# Replacements in a nanobody designed against a PHP domain protein

The target was a polymerase/histidinol phosphatase N-terminal domain-containing protein from Elusimicrobiaceae.

Target sequence: MPKVDLHTHSNFSDGTSTPEEVVLSALKTGITVYALTDHDTTDGVRRAAAVCKEHRILFTPGVEISTREHDHLHFTGYNLDLDNADFQAFLAQNRHNRQERIRQIIRQLQQAGVDITEQDVFSRAPNTVSRAHVADALKAKKIVSSRQEGFRKYLVPGQPGYVPSAGVTAIEAIQHIKRAGGIAVIAHPGIVAEHWNFPAWTEAGLDGVEVFYPAHTFTMRQDLLAIARKYGLLATAGSDYHGPQGGRNSTPGMQIPQSHYDKLLRKLFNR

Starting nanobody, numbered sequentially: EVQLVESGGGLVQAGGSLRLSCVASGITTSLDNMAWYRQPPGNERDWVATIDYRGPDYADSVKGRFTVSRDNAKNTLYLQMNSLEPEDTATYYCWDFILEIWGQGTLVTVSS

Computed backbone of the complex, before any changes:
């Protein structure tokens, strides 16, 4: 079965590896189709593209857009016009919204007696800042021993540093991807089933649904394939790989049936 | 602090059974997307089983021998392991896909 990965993260957002290292890790698993989808930024994309070209991997420019509806309600975009000024301004606005969320997290931690500053956190995030960078700052200050401990003690719902997701709406995310010439896809929908709104998302221009994802059981994948058929959506695949110490699967790549691979090639690459 | 705490590991003879528990403590919003992984000595973590609201899915190596279940009232995920083989020797971890946290693990040793 062919192997692809359209959902990966680098250190331009909350991954632990450079764009080049992520592509090289994916190559070791035998992928033939790749996208880098950092949170709310495309600044790593050209670096990933260069490695893919060198190794003859089919590459599409990608991004993952966060939304305010839920921490895990995300939309990926593919085939993006990276030079679209309105899209880049939109991403910058969403990164600003993230920065404000992170500042509020830091204030809440300080009010709870935690010795952490904005400088501790933002010095670690040269591009898109995230709760992972807060956790890494806590680790560097020896307040916690790992990124995971930072999340468990401080950063998940119910903990002192939790602030609800910020950003754009699902509809805004889809529309901005479409205006950038992109293909808009709902990421890992199985973990946000209570937020599904495929009629409204399709009306806004949704093109696809991520079906082949580590958290999706066989039955969930069948449900999502039925949705894909009902709304005429492309089924995509991605691992959500975040690097060796990223707290997820240790390797990138998703195996998919040949028929779905062929559809991906046609839609993403006109093949 | 939100924690996933595995228990129920131990030494068992081949052909035996064990039931592992993973208890979520603290404030958690998710037992809906959970998994069991195992790490054999000297090796990387291997996927064992996933459960979501549609039901479980299993690795081929454990199908028919292992069963995942949960008790939402107790915030507990279970792994019933039957017909254990020496190759099942590993530290077993639970994982929450929503919270993105691991438990600390429980060691299972299967003797021949």
């Amino acid at each position: 079965m062919p192997k692809v990965d359209l959902h990966t993260h680098s250190n331009f957002s909350d991954g632990t590896s450079t764009p080049e290292e992520v592509v090289l890790s994916a190559l070791k698993t035998g992928i033939t189709v790749y996208a880098l989808t950092d949170h709310d930024t495309t600044d790593g994309v050209r670096r990933a593209a260069a490695v893919c070209k060198e190794h003859r991997i089919l590459f599409t420019p990608g991004v993952e857009i966060s939304t305010r509806e839920h921490d895990h309600l995300h939309f990926t975009g593919y085939n993006l016009d990276l030079d679209n000024a309105d899209f880049q301004a939109f991403l910058a606005q969403n990164r600003h919204n993230r920065q404000e969320r992170i500042r509020q997290i830091i204030r809440q931690l300080q009010q709870a007696g935690v010795d952490i500053t904005e400088q501790d956190v933002f010095s670690r995030a040269p591009n898109t800042v995230s709760r992972a960078h807060v956790a890494d700052a806590l680790k560097a200050k020896k307040i916690v021993s790992s990124r995971q401990e930072g999340f468990r003690k401080y950063l998940v719902p119910g903990q002192p540093g939790y602030v609800p997701s910020a950003g754009v709406t699902a509809i805004e995310a889809i529309q901005h991807i479409k205006r950038a010439g992109g293909i808009a896809v709902i990421a890992h929908p199985g973990i946000v089933a209570e937020h599904w709104n495929f009629p409204a998302w399709t009306e806004a221009g949704l093109d696809g649904v991520e079906v082949f994802y580590p958290a999706h059981t066989f039955t969930m994948r069948q449900d999502l394939l039925a949705i894909a058929r009902k709304y005429g959506l492309l089924a995509t695949a991605g691992s959500d790989y975040h690097g060796p110490q990223g707290g997820r699967n240790s390797t990138p790549g998703m195996q998919i049936p040949q028929s779905h691979y062929d559809k991906l090639l046609r839609k993403l690459f006109n093949r | 602090e939100v924690q996933l705490v595995e228990s129920g590991g131990g030494l068992v003879q081949a052909g035996g059974s064990l039931r592992l528990s993973c208890v979520a403590s603290g404030i958690t919003t998710s037992l809906d997307n959970m998994a069991w992984y195992r790490q054999p000595p000297g090796n990387e973590r291997d996927w064992v089983a996933t459960i979501d609201y549609r039901g479980p899915d299993y690795a081929d190596s454990v199908k028919g021998r292992f069963t995942v279940s949960r008790d939402n009232a107790k915030n507990t995920l279970y792994l019933q392991m039957n017909s254990l083989e020496p190759e099942d020797t590993a530290t077993y971890y639970c994982w929450d896909f929503i919270l993105e946290i691991w438990g600390q693990g429980t060691l299972v040793t299967v003797s021949s």

All structures and binding outcomes described here were computed rather than measured.

## Design 1: D32K/N33V

With D32K/N33V in CDR1, predicted affinity increased over the starting nanobody. Asp32 had made no steady contact, whereas the positively charged Lys32 formed a salt bridge with the target's Glu194. Val33 kept the contact with target Ile191, a hydrophobic partner that plausibly suited it better than asparagine. The binder's Tyr53 also gained contacts with target Gly190 and Ile191, while its Ile98 lost Ile191. Neither replacement could be credited alone, and the pair became the reference.

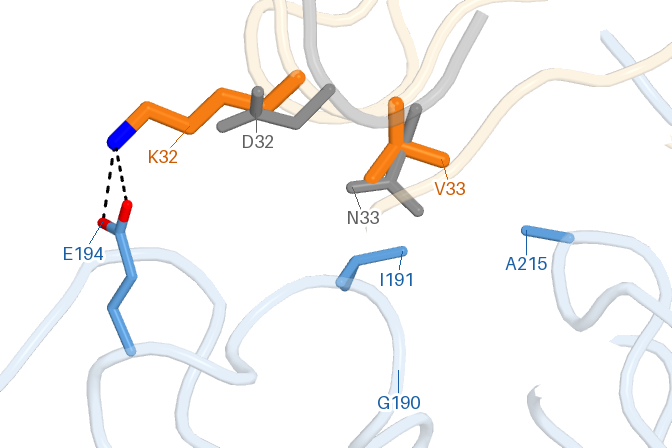
D32K/N33V near target Ile191 and Glu194, with old side chains in gray, new ones in orange and target residues in blue. Only one of the repeated predictions is pictured each time, with dashes for its possible hydrogen bonds; the text follows the consensus of the predictions, so the two can differ.

## Design 2: T50Q

T50Q in CDR2 was computed to be unfavorable. Thr50 had only grazed the target's Ala215 and Thr217. The longer glutamine hydrogen-bonded to the Ala215 backbone, but the binder's Asp52 lost its packing and both hydrogen bonds with Thr217. That loss may have outweighed the new contacts, including several gained elsewhere.

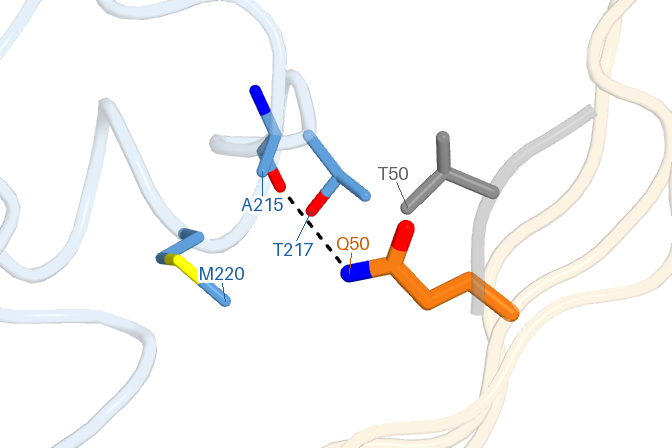
T50Q with target Ala215, Thr217 and Met220.

## Design 3: V33F

The modelled interface deteriorated sharply with V33F in CDR1. Valine had touched only target Ile191, while phenylalanine also reached Gly190 and Ala215. However, the binder's Tyr53 lost Gly190 and Ile191, and its Asp52 lost the bond to the target's Thr217 backbone. The ring probably crowded these neighbors.

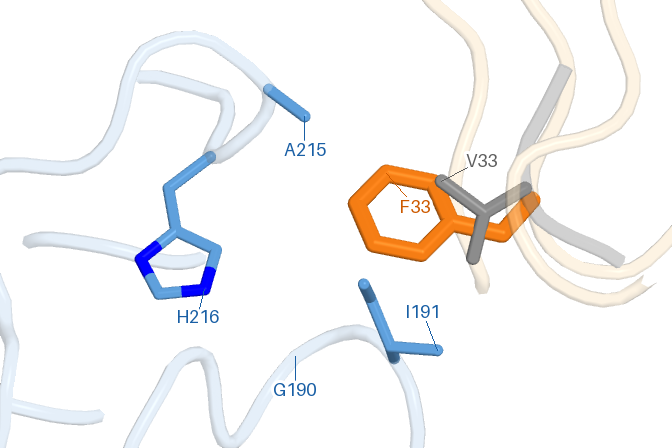
V33F with target Gly190, Ile191, Ala215 and His216.

## Design 4: D52P

D52P in CDR2 made a far poorer predicted binder. Aspartate had hydrogen-bonded to both the side chain and backbone of target Thr217. Proline's side chain can make neither bond, and its ring may have distorted the loop. The complex could not be modelled reliably, so the new contacts were unknown.

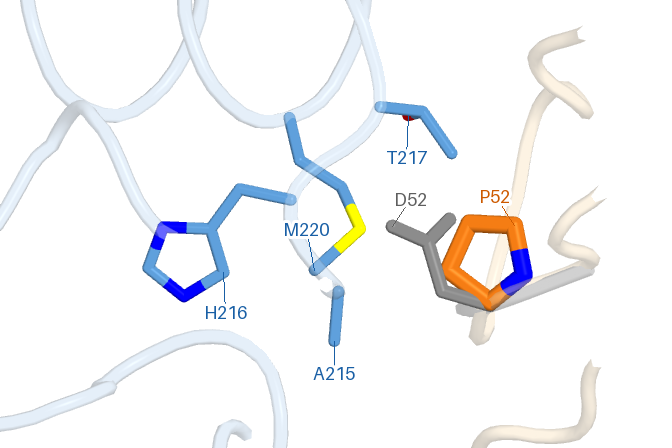
D52P with target Ala215, His216, Thr217 and Met220.

## Design 5: Y53W/D57G

Predicted affinity decreased with Y53W/D57G, both in CDR2. Tyr53 had lain against target Gly190, Ile191, Ala193 and Glu194; tryptophan kept only Ala193 and added Trp196. Gly57 lacked aspartate's hydrogen bond to the target's Phe218 backbone and scarcely reached Thr217. The binder's Asp52 also lost part of its hold on Thr217. Either replacement could have been responsible.

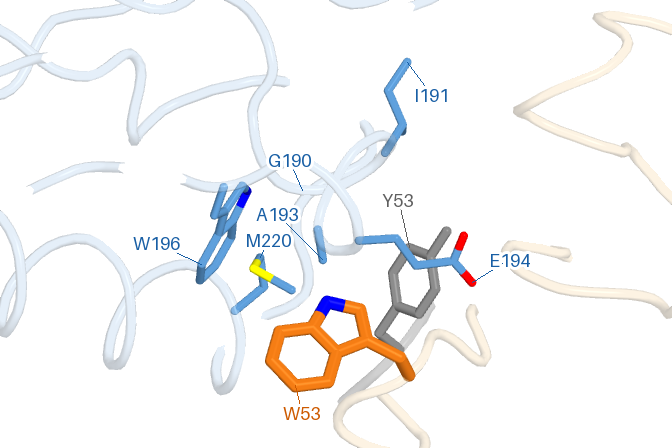
Y53W with target Gly190, Ile191, Ala193, Glu194 and Trp196.

## Design 6: F97W

F97W in CDR3 was predicted to be helpful. Phenylalanine had rested on target Ala215, and the larger indole covered Pro214 as well. Aromatic rings pack well against proline, which may explain the gain. This design became the reference.

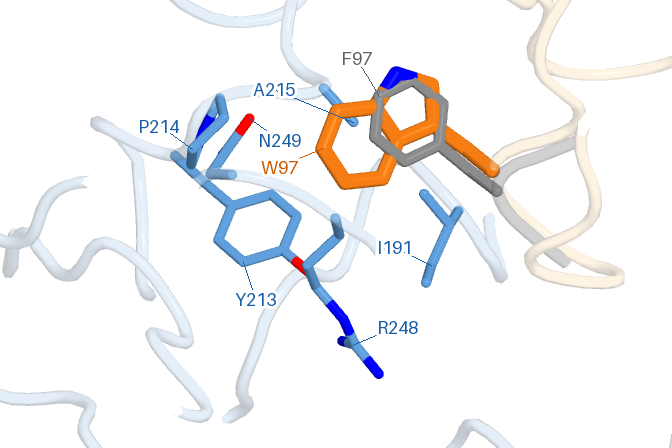
F97W with target Tyr213, Pro214 and Ala215.

## Design 7: D57L

D57L in CDR2 was computed to be strongly unfavorable. Leucine still packed against target Thr217 but could not accept aspartate's hydrogen bond from the Phe218 backbone. New packing by the binder's Thr50 and Trp102 did not compensate. Since the Gly57 design had lost the same bond, it seemed to be an important anchor.

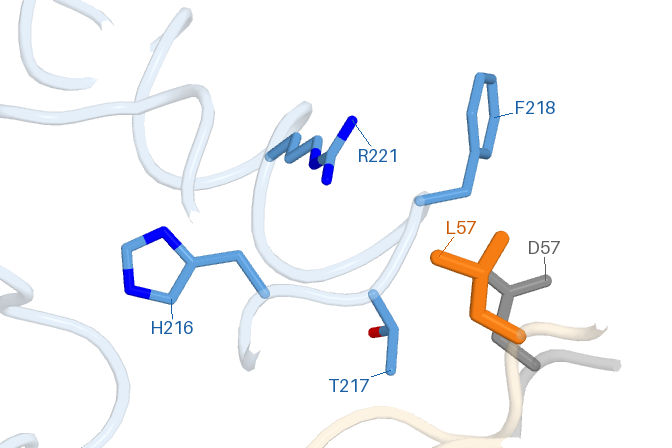
D57L with target His216, Thr217, Phe218 and Arg221.

## Design 8: P56T

The modelled interface improved with P56T in CDR2. Proline and threonine both merely brushed target Thr217, so direct contacts did not explain the result. The binder's Asp52 did gain packing against target Met220, perhaps because removing proline let the loop settle differently. Thr56 was carried into the reference.

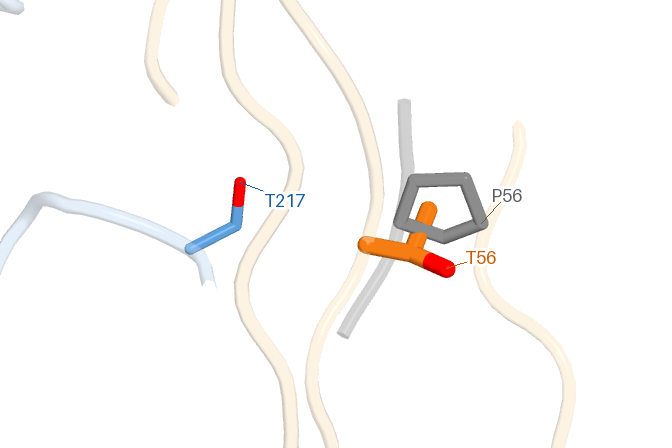
P56T with target Thr217.

## Design 9: R54H

R54H in CDR2 left predicted affinity about the same. Histidine preserved arginine's packing against target Trp196, Thr219, Met220 and Asp223, and exchanged the salt bridge with Asp223 for a hydrogen bond. A polar bond apparently sufficed when the packing survived. The reference kept Arg54.

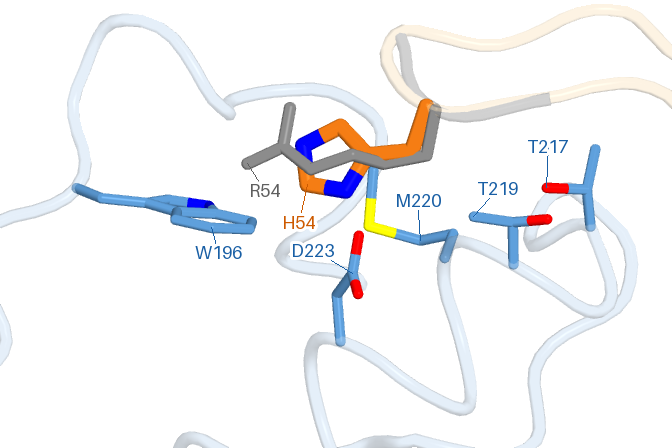
R54H with target Trp196, Thr219, Met220 and Asp223.

## Design 10: D52E

D52E in CDR2 was predicted to be harmless, with no clear gain. Glutamate reproduced both hydrogen bonds to target Thr217 and the packing against Thr217 and Met220, suggesting room for a longer carboxylate side chain. Asp52 stayed in the reference.

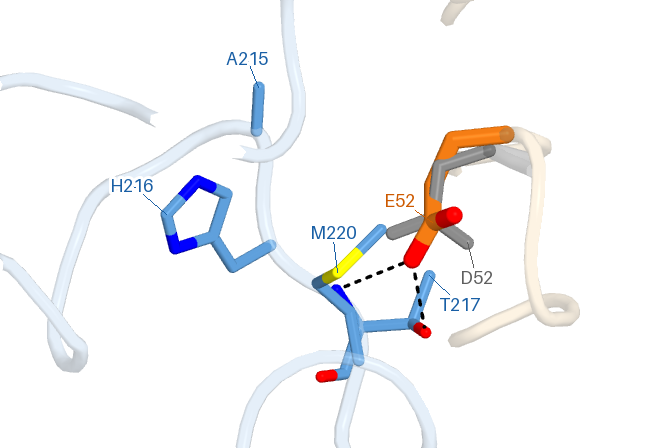
D52E with target Thr217 and Met220.

## Design 11: Y53T

With Y53T in CDR2, the modelled interface was about as good as the reference's. Tyrosine had packed against target Gly190, Ala193 and Glu194, while threonine only skimmed Gly190, Ala193 and Met220. The ring evidently contributed less than its contacts implied, though the reference retained it.

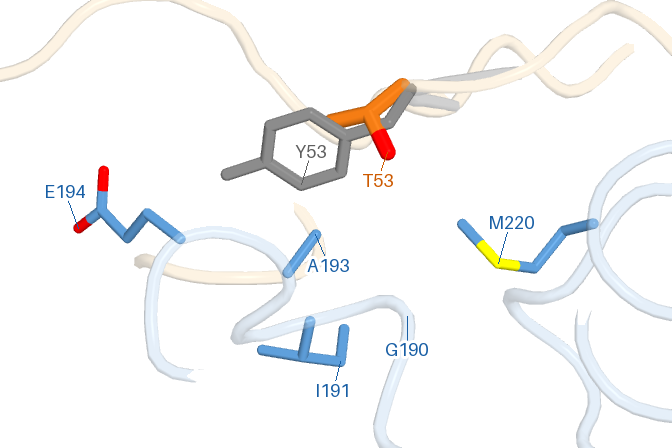
Y53T with target Gly190, Ala193, Glu194 and Met220.

## Design 12: W97V

Predicted affinity decreased with W97V in CDR3. Tryptophan had spanned target Tyr213, Pro214 and Ala215, but valine reached only Ala215. The binder's Trp95 and Glu100 also lost packing against target Arg248 and His72, respectively. As in design 6, broader coverage of this loop appeared to help.

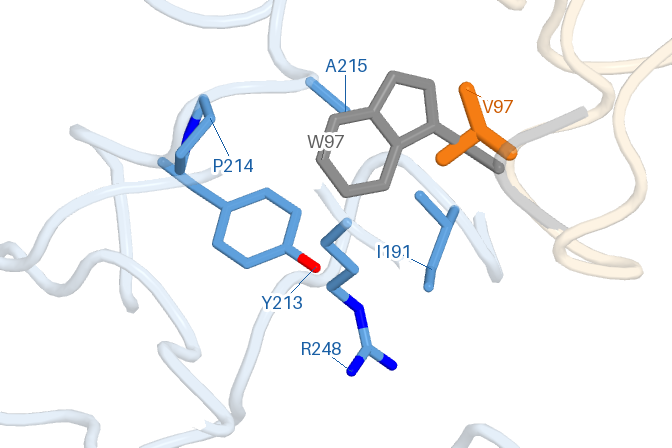
W97V with target Tyr213, Pro214, Ala215 and Arg248.

## Design 13: R54F/I98S

R54F/I98S, in CDR2 and CDR3, gave a poorer predicted binder. Phe54 kept arginine's packing partners but offered no polar bond to target Asp223. Ser98 retained isoleucine's backbone hydrogen bond to target His72. The lost salt bridge was the more visible explanation, although the two effects were not separated.

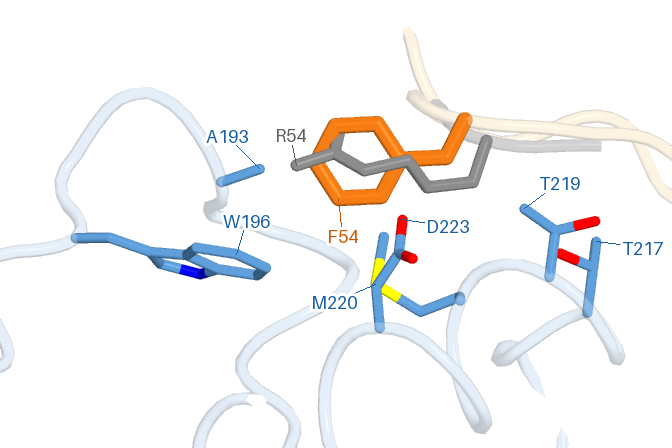
R54F with target Trp196, Thr219, Met220 and Asp223.

## Design 14: D52N

D52N in CDR2 was predicted to be harmful. Asparagine kept one hydrogen bond to target Thr217, but its backbone partner switched from Thr217 to Ala215. It also lost target Met220, which the binder's Tyr53 now touched. An amide swaps one accepting oxygen for a donor, so this result, beside the tolerated glutamate, suggested a preference for a carboxylate.

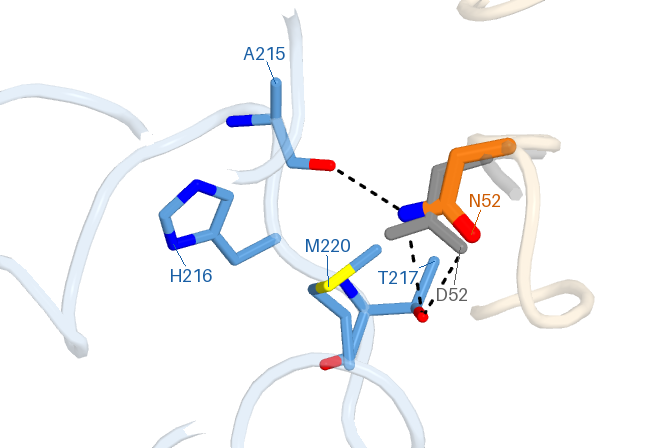
D52N with target Ala215, Thr217 and Met220.

## Design 15: R54M

The modelled interface deteriorated with R54M in CDR2. Methionine still lay against target Thr219, Met220 and Asp223 but lost the salt bridge and the Trp196 contact. Histidine had kept both a polar bond and Trp196, so either loss could have mattered.

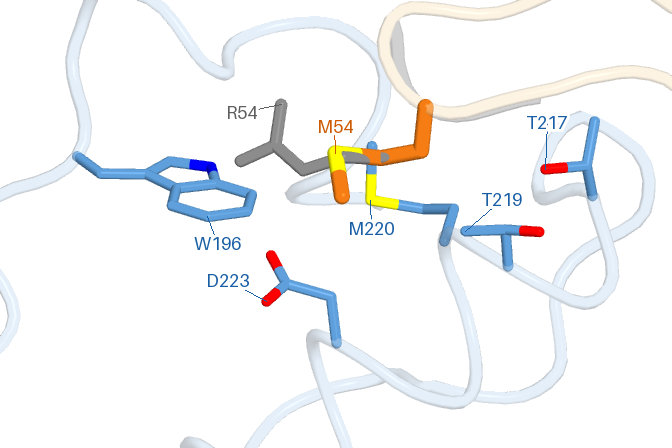
R54M with target Trp196, Thr219, Met220 and Asp223.

## Design 16: T50Q/I101L

T50Q/I101L, in CDR2 and CDR3, was computed to be roughly neutral. Gln50 traded threonine's contact with target Thr217 for Ala215 and a hydrogen bond to the Pro214 backbone. Leu101 kept target Arg152 and added Gln148, while the binder's Trp97 lost Tyr213. Unlike in design 2, the binder's Asp52 kept its bonds, but the reference had also changed since then, so Leu101 could not be credited. Neither replacement was carried forward.

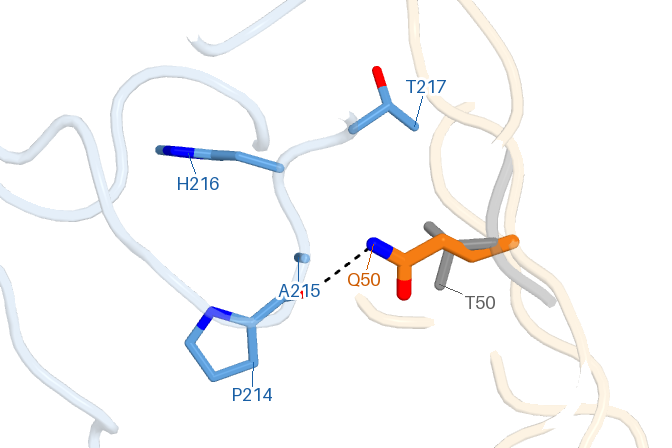
T50Q with target Pro214, Ala215 and Thr217.

## Design 17: T50D/R54K

T50D/R54K in CDR2 was computed to be unfavorable. Asp50 made only glancing contacts where threonine had packed against target Thr217. Lys54 preserved the salt bridge with target Asp223 but lost Trp196. The binder's Trp95 also lost target Arg248, and its Trp102 lost a bond to the Gly247 backbone. Keeping the salt bridge did not protect this design, though either replacement could have caused the decline.

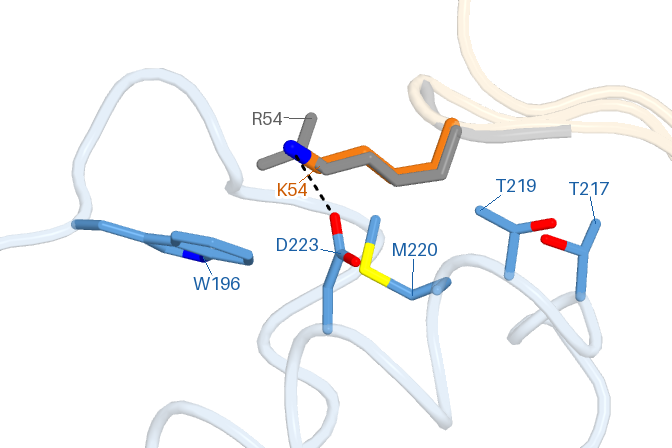
R54K with target Trp196, Thr219, Met220 and Asp223.

## The final design

Design 8, carrying D32K/N33V/P56T/F97W, was the best overall. It was a far better predicted binder than the starting nanobody, and its interface was modelled with confidence.

Final sequence: EVQLVESGGGLVQAGGSLRLSCVASGITTSLKVMAWYRQPPGNERDWVATIDYRGTDYADSVKGRFTVSRDNAKNTLYLQMNSLEPEDTATYYCWDWILEIWGQGTLVTVSS

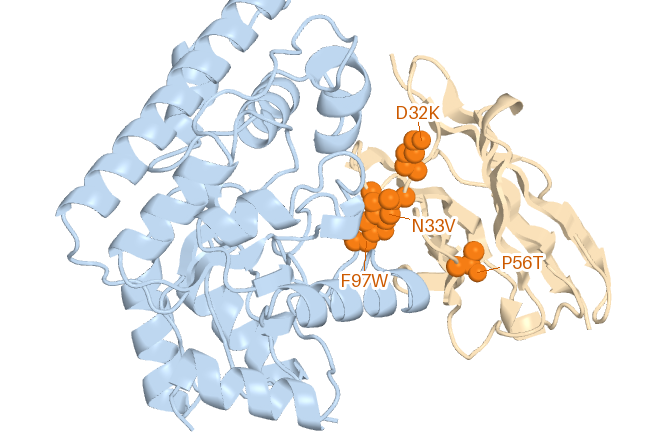
The final complex, with the target in pale blue, the binder in pale orange and side chains that differ from the start as orange spheres.

## What this target wants from a binder

The predictions favored polar anchors in CDR2: aspartate or glutamate at binder position 52 for target Thr217, and aspartate at 57 for the target's Phe218 backbone. At binder position 54 they favored arginine or histidine, which both bonded to target Asp223 and packed against Trp196.

Elsewhere in the binder, they favored tryptophan at 97 over the target's Tyr213–Ala215 loop, threonine over proline at 56, and the pairing of Lys32 and Val33 opposite target Glu194 and Ile191. Binder position 53 tolerated a smaller side chain, and nothing tried at 50 clearly bettered threonine. The binder's Glu1, Val2, Glu100 and Trp102 supplied further bonds, including to target Arg152, Arg248 and Gln148, but were never varied.

The predictions argued against a bulky ring at binder position 33, proline or asparagine at 52, nonpolar side chains at 54 or 57, and a small one at 97. Extra contacts were generally not worth disturbing the hydrogen bonds to the target's Thr217 and Phe218.